The target is a YopX protein domain-containing protein from Paenibacillus, possibly a single domain of it: MKIYINNIQRDVDEGYVIDFVSSYGVGVATYIGEKPAPNKECFVEVDIEGVLRWGEDIEKCSAKLYKIEKLGNLIWIYGTLESLDEDGYAILRIGESIVSLETSGQNFPIGSNIKVKSSNVKLYDVGY

The starting design is an 89-residue minibinder: GFIKLKIKADPEKGTYRVSPLAVMRGRAANITAEGKLPNPSKVPEEISVKFKRFNEESLEEVREIVKVYDPKAAEKVVEKLEKVREELQ

This is the structural model for those sequences.
């Protein structure tokens, strides 16, 4: 996913909490690794950390949307369920990008339009 | 890229499951390996680890972790991940 880093909010043990802009909207996430340059574009791979519960953290969406929304420290990511394995690893398709998920509970069908809420989004630079 | 690695073991049944997920350049690959624990005495029942990079160093760490459960599974998992890395590069 191509992002623009607006601001580095703070340092944490695993990296840096950042505000970012993408073609899908605005978000907040932890950038993993070395300090990124603010006010620059970069390419990242996206993981939502923690076990997400079907019907709680992951909801059906009535429309096909590729969107990121920020609500304070919480974000919603909208996409399609592209894959799910028997250990609960899932891939959310958001346009030309993917988001990796770890899930628990009764899943929706593959190809469902979904929205996912989290405060634990992690970003990995593609060259890192 | 990054790797997520989940291992679950059942000491009572003497079985395990290894489930790496590799993510690189907007693509993902799942790998699963299952079997009997050769030496089940006291392996961790569940491990969940994330590697910040999909490179040779991460694959060696995956090998060492899976090897605790089953050395044959460790070689098979790393071989499959190496093939995935070559295909996605």
């Amino acid at each position: 996913m191509k992002i623009y880093i607006n601001n580095i909010q703070r340092d944490v043990d695993e990296g840096y909490v950042i505000d970012f802009v993408s073609s899908y909207g605005v978000g907040v996430a932890t950038y993993i690794g070395e300090k990124p340059a603010p006010n620059k574009e970069c390419f990242v791979e996206v993981d939502i950390e923690g076990v997400l519960r079907w019907g709680e953290d992951i909801e059906k969406c009535s429309a096909k949307l590729y969107k990121i929304e920020k609500l304070g420290n919480l974000i919603w990511i909208y996409g399609t369920l592209e894959s799910l394995d028997e250990d609960g690893y899932a891939i959310l398709r958001i346009g030309e990008s993917i988001v990796s998920l770890e899930t628990s509970g009764q899943n929706f069908p593959i190809g469902s339009n979904i929205k996912v809420k989290s405060s634990n989004v992690k970003l990995y630079d593609v060259g890192y | 890229g990054f790797i997520k690695l989940k291992i679950k073991a059942d000491p009572e049944k003497g079985t395990y499951r290894v489930s790496p997920l590799a993510v690189m350049r907007g693509r993902a690959a799942n790998i699963t390996a299952e079997g009997k624990l050769p030496n089940p005495s006291k392996v961790p029942e569940e491990i969940s680890v994330k590697f910040k990079r999909f490179n040779e160093e991460s694959l060696e760490e995956v090998r060492e972790i899976v090897k605790v459960y089953d050395p044959k599974a460790a070689e098979k998992v790393v071989e499959k991940l190496e093939k995935v890395r070559e295909e996605l590069q």

The site is an acidic surface made mostly of strands. Target Glu45, Asp47, Asp85, Glu86, Asp87 and Glu102 supply the charge, while Tyr89, Ile91, Ile98 and Tyr124 offer surfaces for packing. The binder faces them with its own strands and adjoining loops.

All structures and effects here are computed rather than measured, and come from comparing predicted interfaces. Every mutation is in the binder, and each mutant is judged against the parent sequence, meaning the best design up to that point.

## Positions 8 and 52

Mutating lysine 8 to methionine and lysine 52 to glutamine is predicted to be deleterious. In the parent, Lys8 on the first strand only grazes target Asp87, while Lys52 on the fourth rests against target Ile32 and Tyr124. The mutant cannot be placed reliably, so its contacts are unknown. Losing positive charge against an acidic site is a plausible cause.

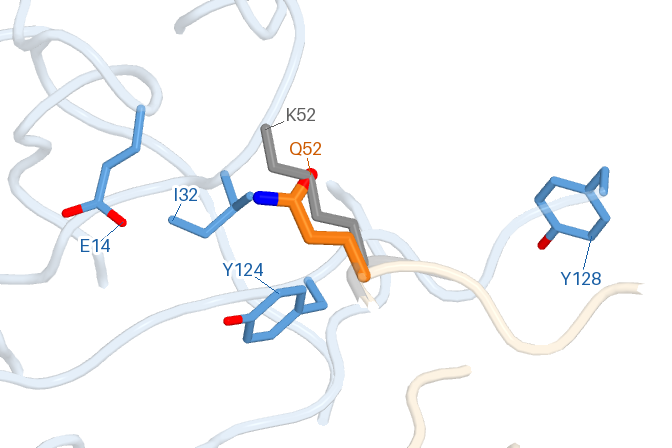
Lysine 52 to glutamine near target Glu14, Ile32, Tyr124 and Tyr128, with the old side chain gray, the new one orange and target residues blue. Each close-up shows one of several predicted models, with close polar atoms joined by dashes; the text counts only contacts that most of the models share.

## Positions 19 and 24

Serine 19 to aspartate with methionine 24 to valine, both on the second strand, gives a far poorer predicted binder. Ser19 hydrogen-bonds to target Asp87, whereas Met24 hardly reaches target Glu45. No trustworthy binding mode emerges for the mutant. Repulsion between the new aspartate and target Asp87 is a likely explanation, though the mutations are not separated.

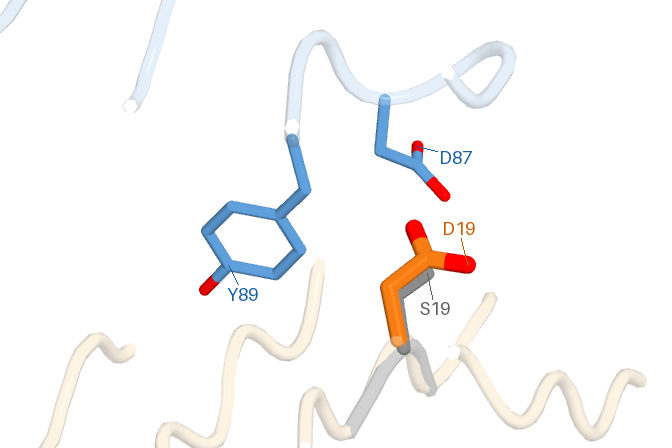
Serine 19 to aspartate, overlaid on the parent's pose, with target Asp87 and Tyr89.

## Positions 30 and 47

Changing asparagine 30 to threonine and isoleucine 47 to leucine is expected to enhance affinity. On the third strand, Asn30 hydrogen-bonds to target Asp85, while Thr30 only brushes target Asp85 and Tyr89. Loop position 47 has no lasting contact either way, and binder Arg17 gains packing against target Asp87. Threonine's preference for strands may help, but neither mutation can be credited alone. Both enter the parent sequence.

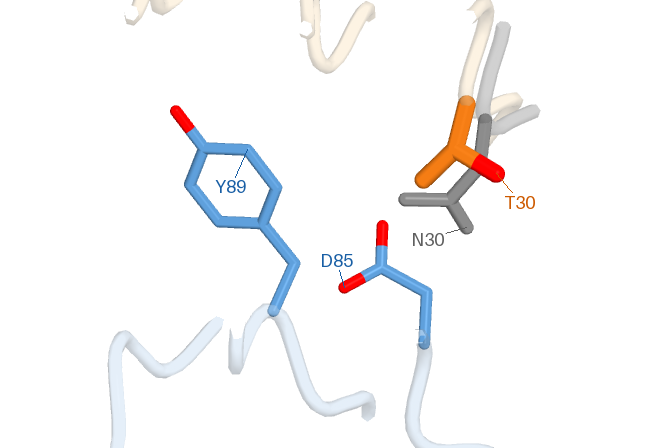
Asparagine 30 to threonine beside target Asp85 and Tyr89.

## Position 25

Arginine 25 to glycine is predicted to be neutral. This loop residue hydrogen-bonds to target Glu45 through its backbone, and glycine keeps that bond, so the arginine side chain appears dispensable. The mutation is not carried forward.

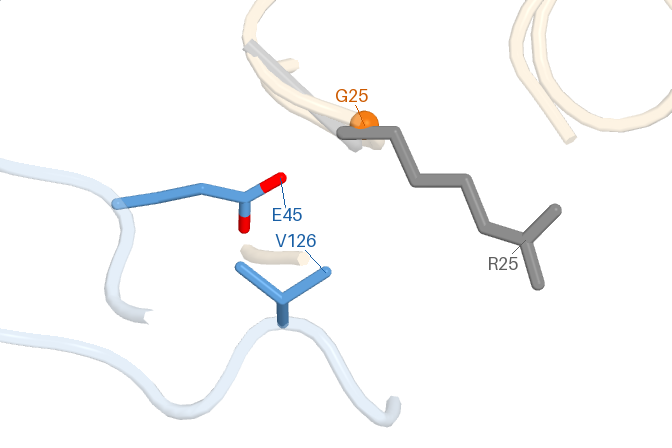
Arginine 25 to glycine with target Glu45 and Val126.

## Position 26

Glycine 26 to aspartate yields a better predicted binder. The loop glycine makes only faint contact with target Glu45 and Ile98. Aspartate lies against target Glu96 and Ser97 and forms a backbone hydrogen bond to target Arg93, although binder Met24 loses its backbone bond to target Glu45. The loop seems to find a better seat, and Asp26 is retained.

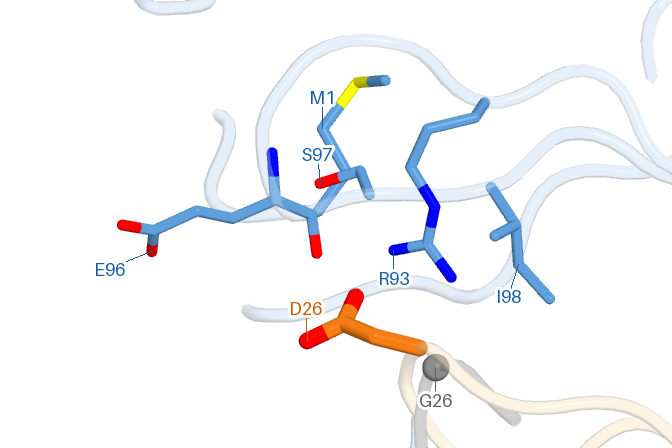
Glycine 26 to aspartate among target Arg93, Glu96, Ser97 and Ile98.

## Positions 2 and 4

Together, phenylalanine 2 to tyrosine and lysine 4 to arginine are expected to reduce affinity. Both sit on the first strand. Tyr2 gains a hydrogen bond to target Ser100 but gives up phenylalanine's packing against target Glu45, Asp47 and Tyr124. Arg4 keeps the salt bridge to target Asp47 and contact with Tyr89, and bonds to the backbone of target Ile48. The added hydrogen bonds apparently do not repay the lost packing.

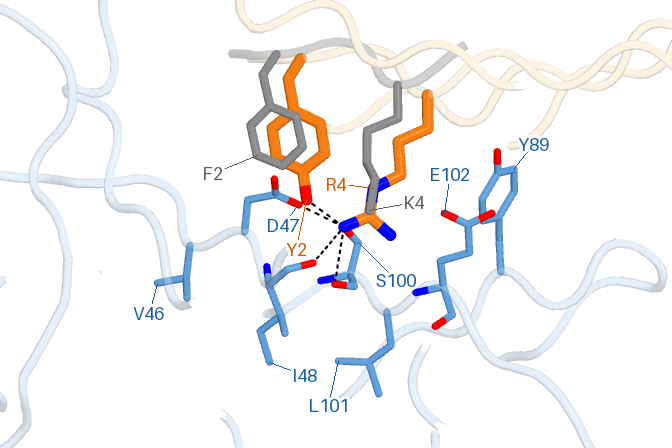
Lysine 4 to arginine and phenylalanine 2 to tyrosine, with target residues including Asp47, Ile48, Tyr89 and Ser100.

## Position 2

On its own, phenylalanine 2 to tyrosine is also predicted to be deleterious. Here the ring keeps its packing partners and adds hydrogen bonds to target Ser100 and the Val46 backbone. However, binder Lys4 loses packing against target Asp47, and binder Lys50 loses its salt bridge to target Glu49. Accommodating the hydroxyl may disturb the surrounding interface, or cost more in desolvation than its bonds return.

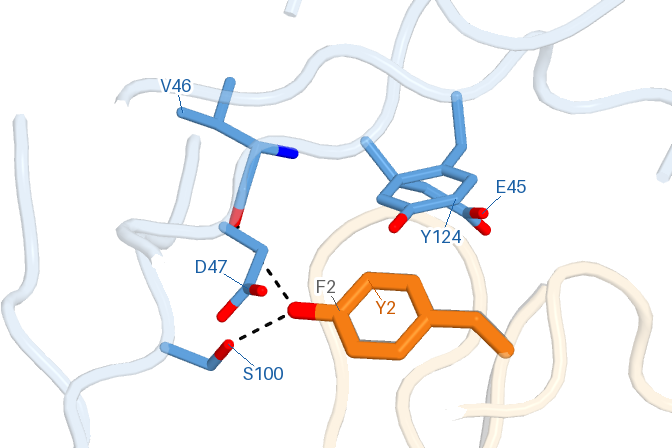
Phenylalanine 2 to tyrosine amid target Glu45, Val46, Asp47, Ser100 and Tyr124.

## Position 20

Proline 20 to valine is predicted to be beneficial. Proline has no stable target contact and valine only skims target Tyr89, while binder Arg17 loses packing against target Glu86, so the contacts do not explain the gain. Valine suits strands and restores a backbone NH, which may regularize the second strand. It joins the parent sequence.

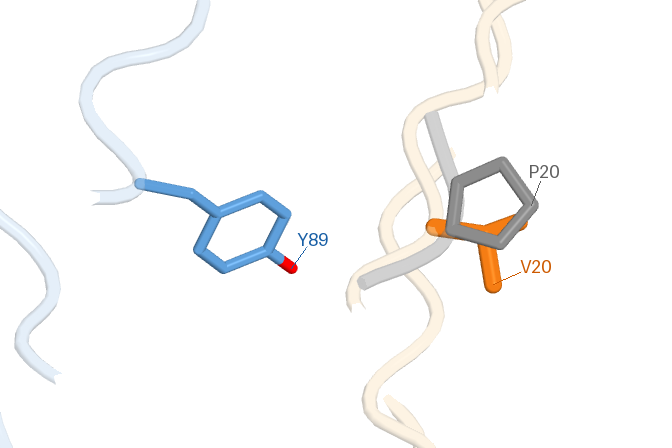
Proline 20 to valine near target Tyr89.

## Position 61

Glutamate 61 to lysine leaves predicted affinity essentially unchanged. Neither side chain engages the target from this helix position, suggesting that positive charge away from the interface offers little. The parent keeps its glutamate.

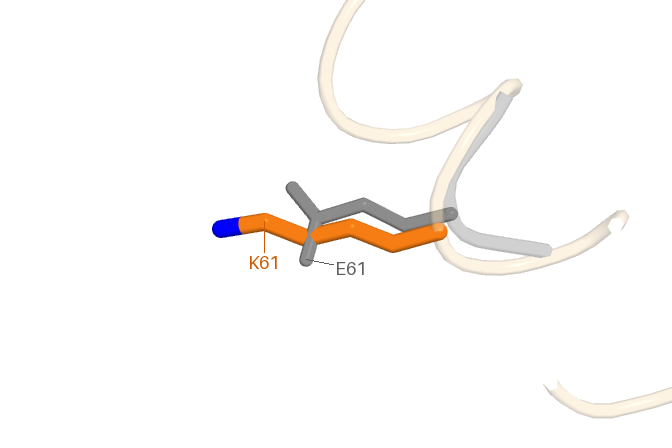
Glutamate 61 to lysine, with no target residue close enough to draw.

## Positions 25 and 52

The mutant combining arginine 25 to glutamate and lysine 52 to valine is a poorer predicted binder. Glu25 preserves the backbone bond to target Glu45 and packing against target Val126. Val52 still meets target Tyr124 but no longer reaches Ile32, and binder Lys50 loses its packing against that tyrosine. New contacts from binder Phe2 to target Ser100 and binder Leu21 to target Ile91 apparently fail to compensate.

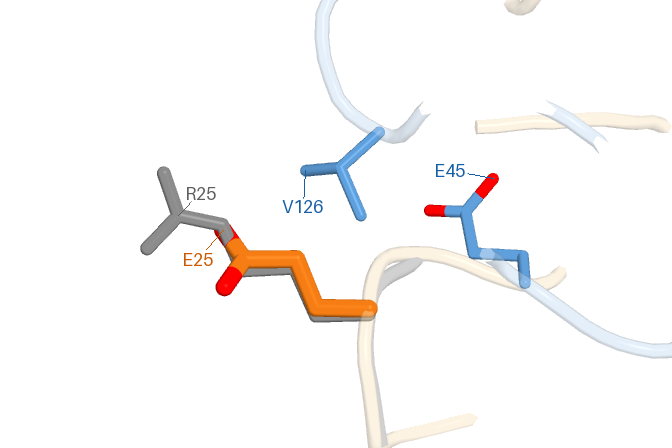
Arginine 25 to glutamate in the double mutant, with target Glu45 and Val126.

## Position 25 again

Arginine 25 to glutamate alone is predicted to be neutral and is not adopted. The contacts with target Glu45 and Val126 survive the charge reversal, consistent with a position that works through its backbone. The preceding loss therefore probably comes from Val52, which lacks lysine's reach and charge.

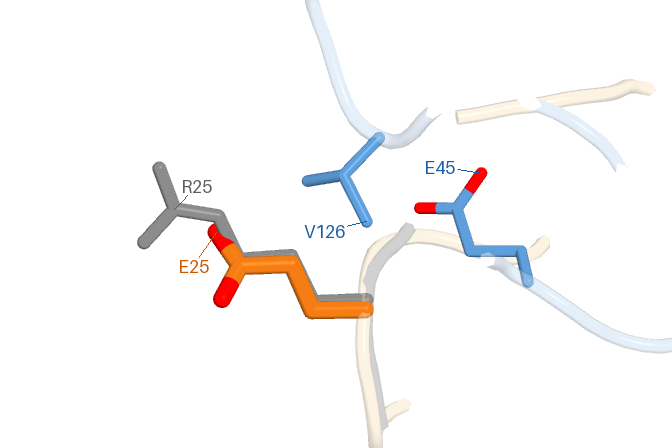
Arginine 25 to glutamate as a single mutation, with target Glu45 and Val126.

## Positions 48 and 58

Serine 48 to histidine with serine 58 to glycine is expected to enhance affinity. Position 48 is in a loop and position 58 in a helix, and neither holds a target contact before or after. The contacts offer no explanation, and the individual contributions are unknown. Both pass into the parent sequence.

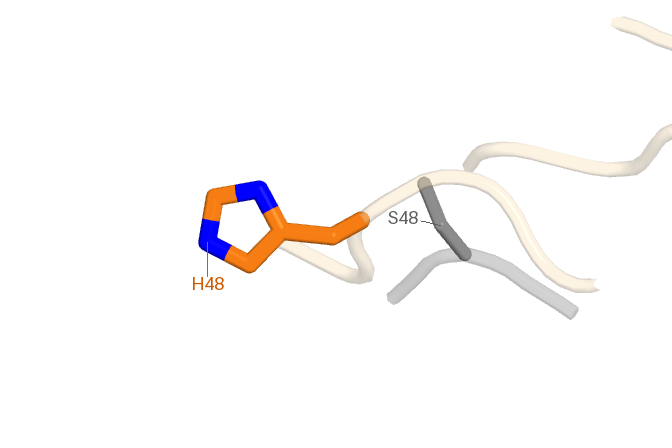
Serine 48 to histidine, with no target residue near enough to show.

## Position 21

Leucine 21 to asparagine makes a poorer predicted binder. Both side chains lean on target Tyr89 from the second strand, and in the mutant both Asn21 and binder Lys4 hydrogen-bond to target Ser100. A nonpolar side chain probably suits the aromatic surface better than an amide, which must shed water to sit there.

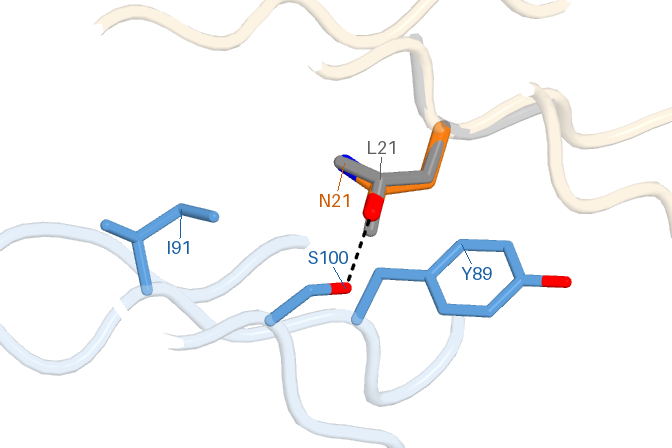
Leucine 21 to asparagine with target Tyr89, Ile91 and Ser100.

## Positions 5 and 23

Leucine 5 to phenylalanine plus valine 23 to glutamate is predicted to be strongly deleterious. On the first strand, position 5 goes from glancing contact with target Tyr89 to a backbone hydrogen bond. On the second, Val23 lightly touches target Glu45, Ile98 and Ser100. Glu23 packs against that isoleucine and bonds to the serine, but brings its charge close to target Glu45, where repulsion is likely. Binder Phe2 and Lys4 also lose packing against target Tyr124 and Asp47 respectively, and binder Asp26 loses its bond to target Arg93.

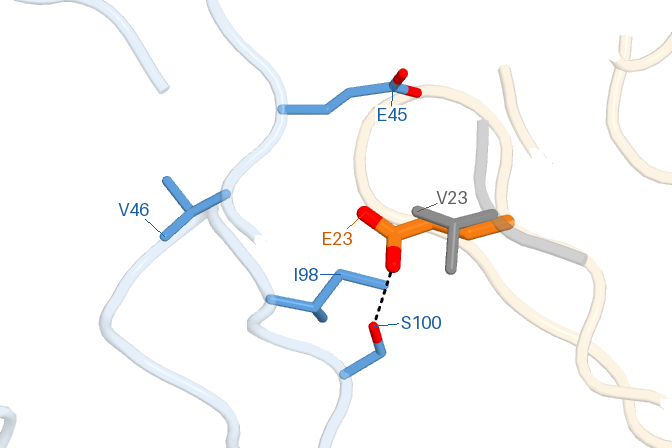
Valine 23 to glutamate among target Glu45, Val46, Ile98 and Ser100.

## Positions 17 and 49

Reduced affinity is expected from arginine 17 to glutamate with valine 49 to proline. Arg17, on the second strand, forms salt bridges to target Glu86 and Asp87. Glutamate forfeits these and sets a like charge beside the aspartate. Loop position 49 keeps its marginal contact with target Tyr89 and Glu102. The charge reversal is the likelier cause, although a backbone effect of proline cannot be excluded.

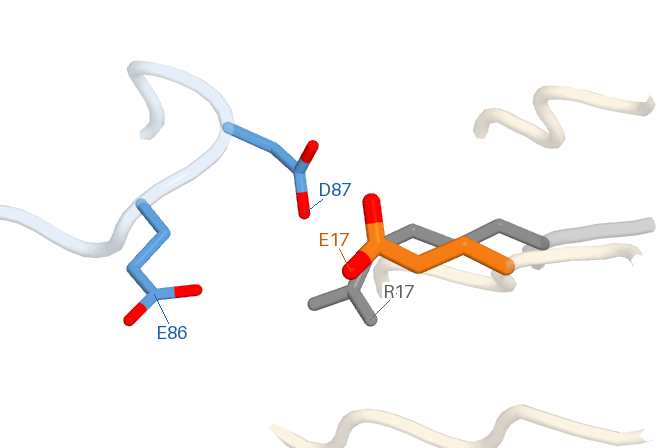
Arginine 17 to glutamate beside target Glu86 and Asp87.

## Positions 2 and 30

Pairing phenylalanine 2 to tyrosine with threonine 30 to arginine produces a poorer predicted binder. Where Thr30 simply rests on target Asp85, arginine adds a salt bridge to it, packing against target Leu84 and Tyr89, and hydrogen bonds to target Ser83 and the Tyr89 backbone. Tyr2 again bonds to target Val46 and Ser100. Since tyrosine is unfavorable alone in an earlier parent, it may account for the loss, leaving the value of Arg30 unresolved.

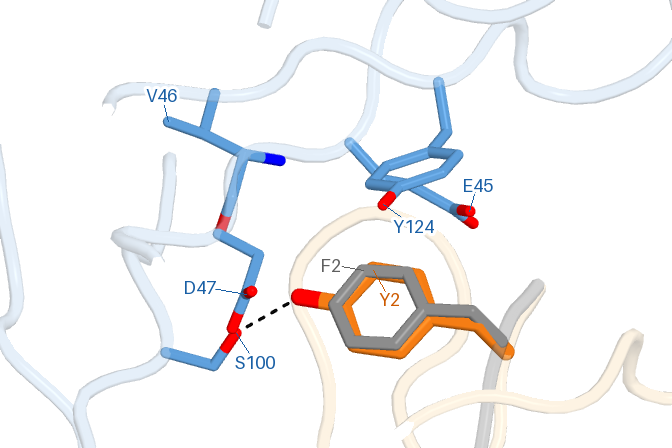
Phenylalanine 2 to tyrosine in the double mutant, with target Glu45, Val46, Asp47, Ser100 and Tyr124.

## Position 5

By itself, leucine 5 to phenylalanine is predicted to be neutral, and the parent sequence stands. Either residue only grazes target Tyr89. This points to Glu23 as the main source of the large loss when the two are combined.

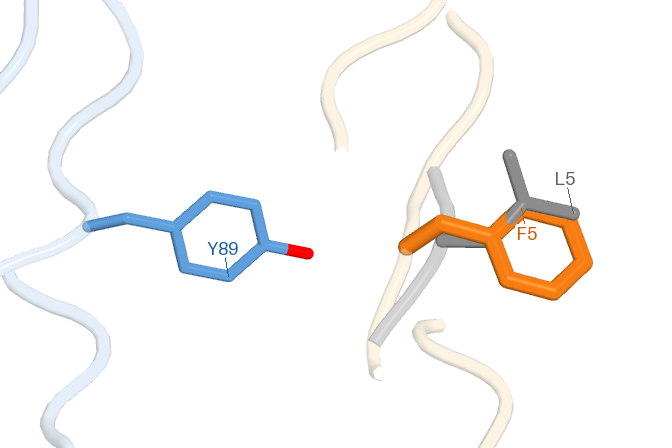
Leucine 5 to phenylalanine near target Tyr89.

## The resulting design

The best design is a far better predicted binder than the start and has a confidently modelled interface. It carries proline 20 to valine, glycine 26 to aspartate, asparagine 30 to threonine, isoleucine 47 to leucine, serine 48 to histidine and serine 58 to glycine.

Its sequence is: GFIKLKIKADPEKGTYRVSVLAVMRDRAATITAEGKLPNPSKVPEELHVKFKRFNEEGLEEVREIVKVYDPKAAEKVVEKLEKVREELQ

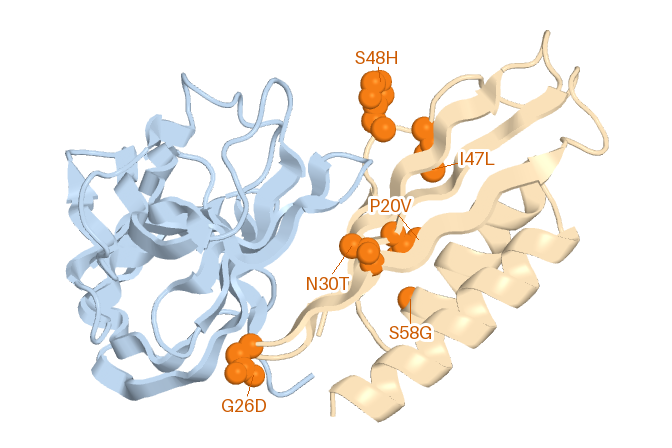
The final complex, with the target pale blue, the binder pale orange and side chains that differ from the start as orange spheres.

The predictions favor basic binder residues placed directly against the target's acids: Lys4 at target Asp47, Lys6 at target Glu102, and Arg17 at target Glu86 and Asp87, with an uncharged Ser19 also bonding to that aspartate. They favor nonpolar packing from Phe2 against target Glu45, Asp47 and Tyr124, and from Leu21 against target Tyr89. Strand-friendly Val20 and loop Asp26 each help, while position 25 tolerates very different side chains. Lysine appears preferable at 52, although in the final model it is binder Phe51 that lies against target Tyr124.

The predictions argue against acids at binder positions 17, 19 and 23, with the caution that each is seen only in a double mutant. They also disfavor tyrosine at 2 and asparagine at 21, where the modelled interface does better with a nonpolar side chain than with extra hydrogen bonds.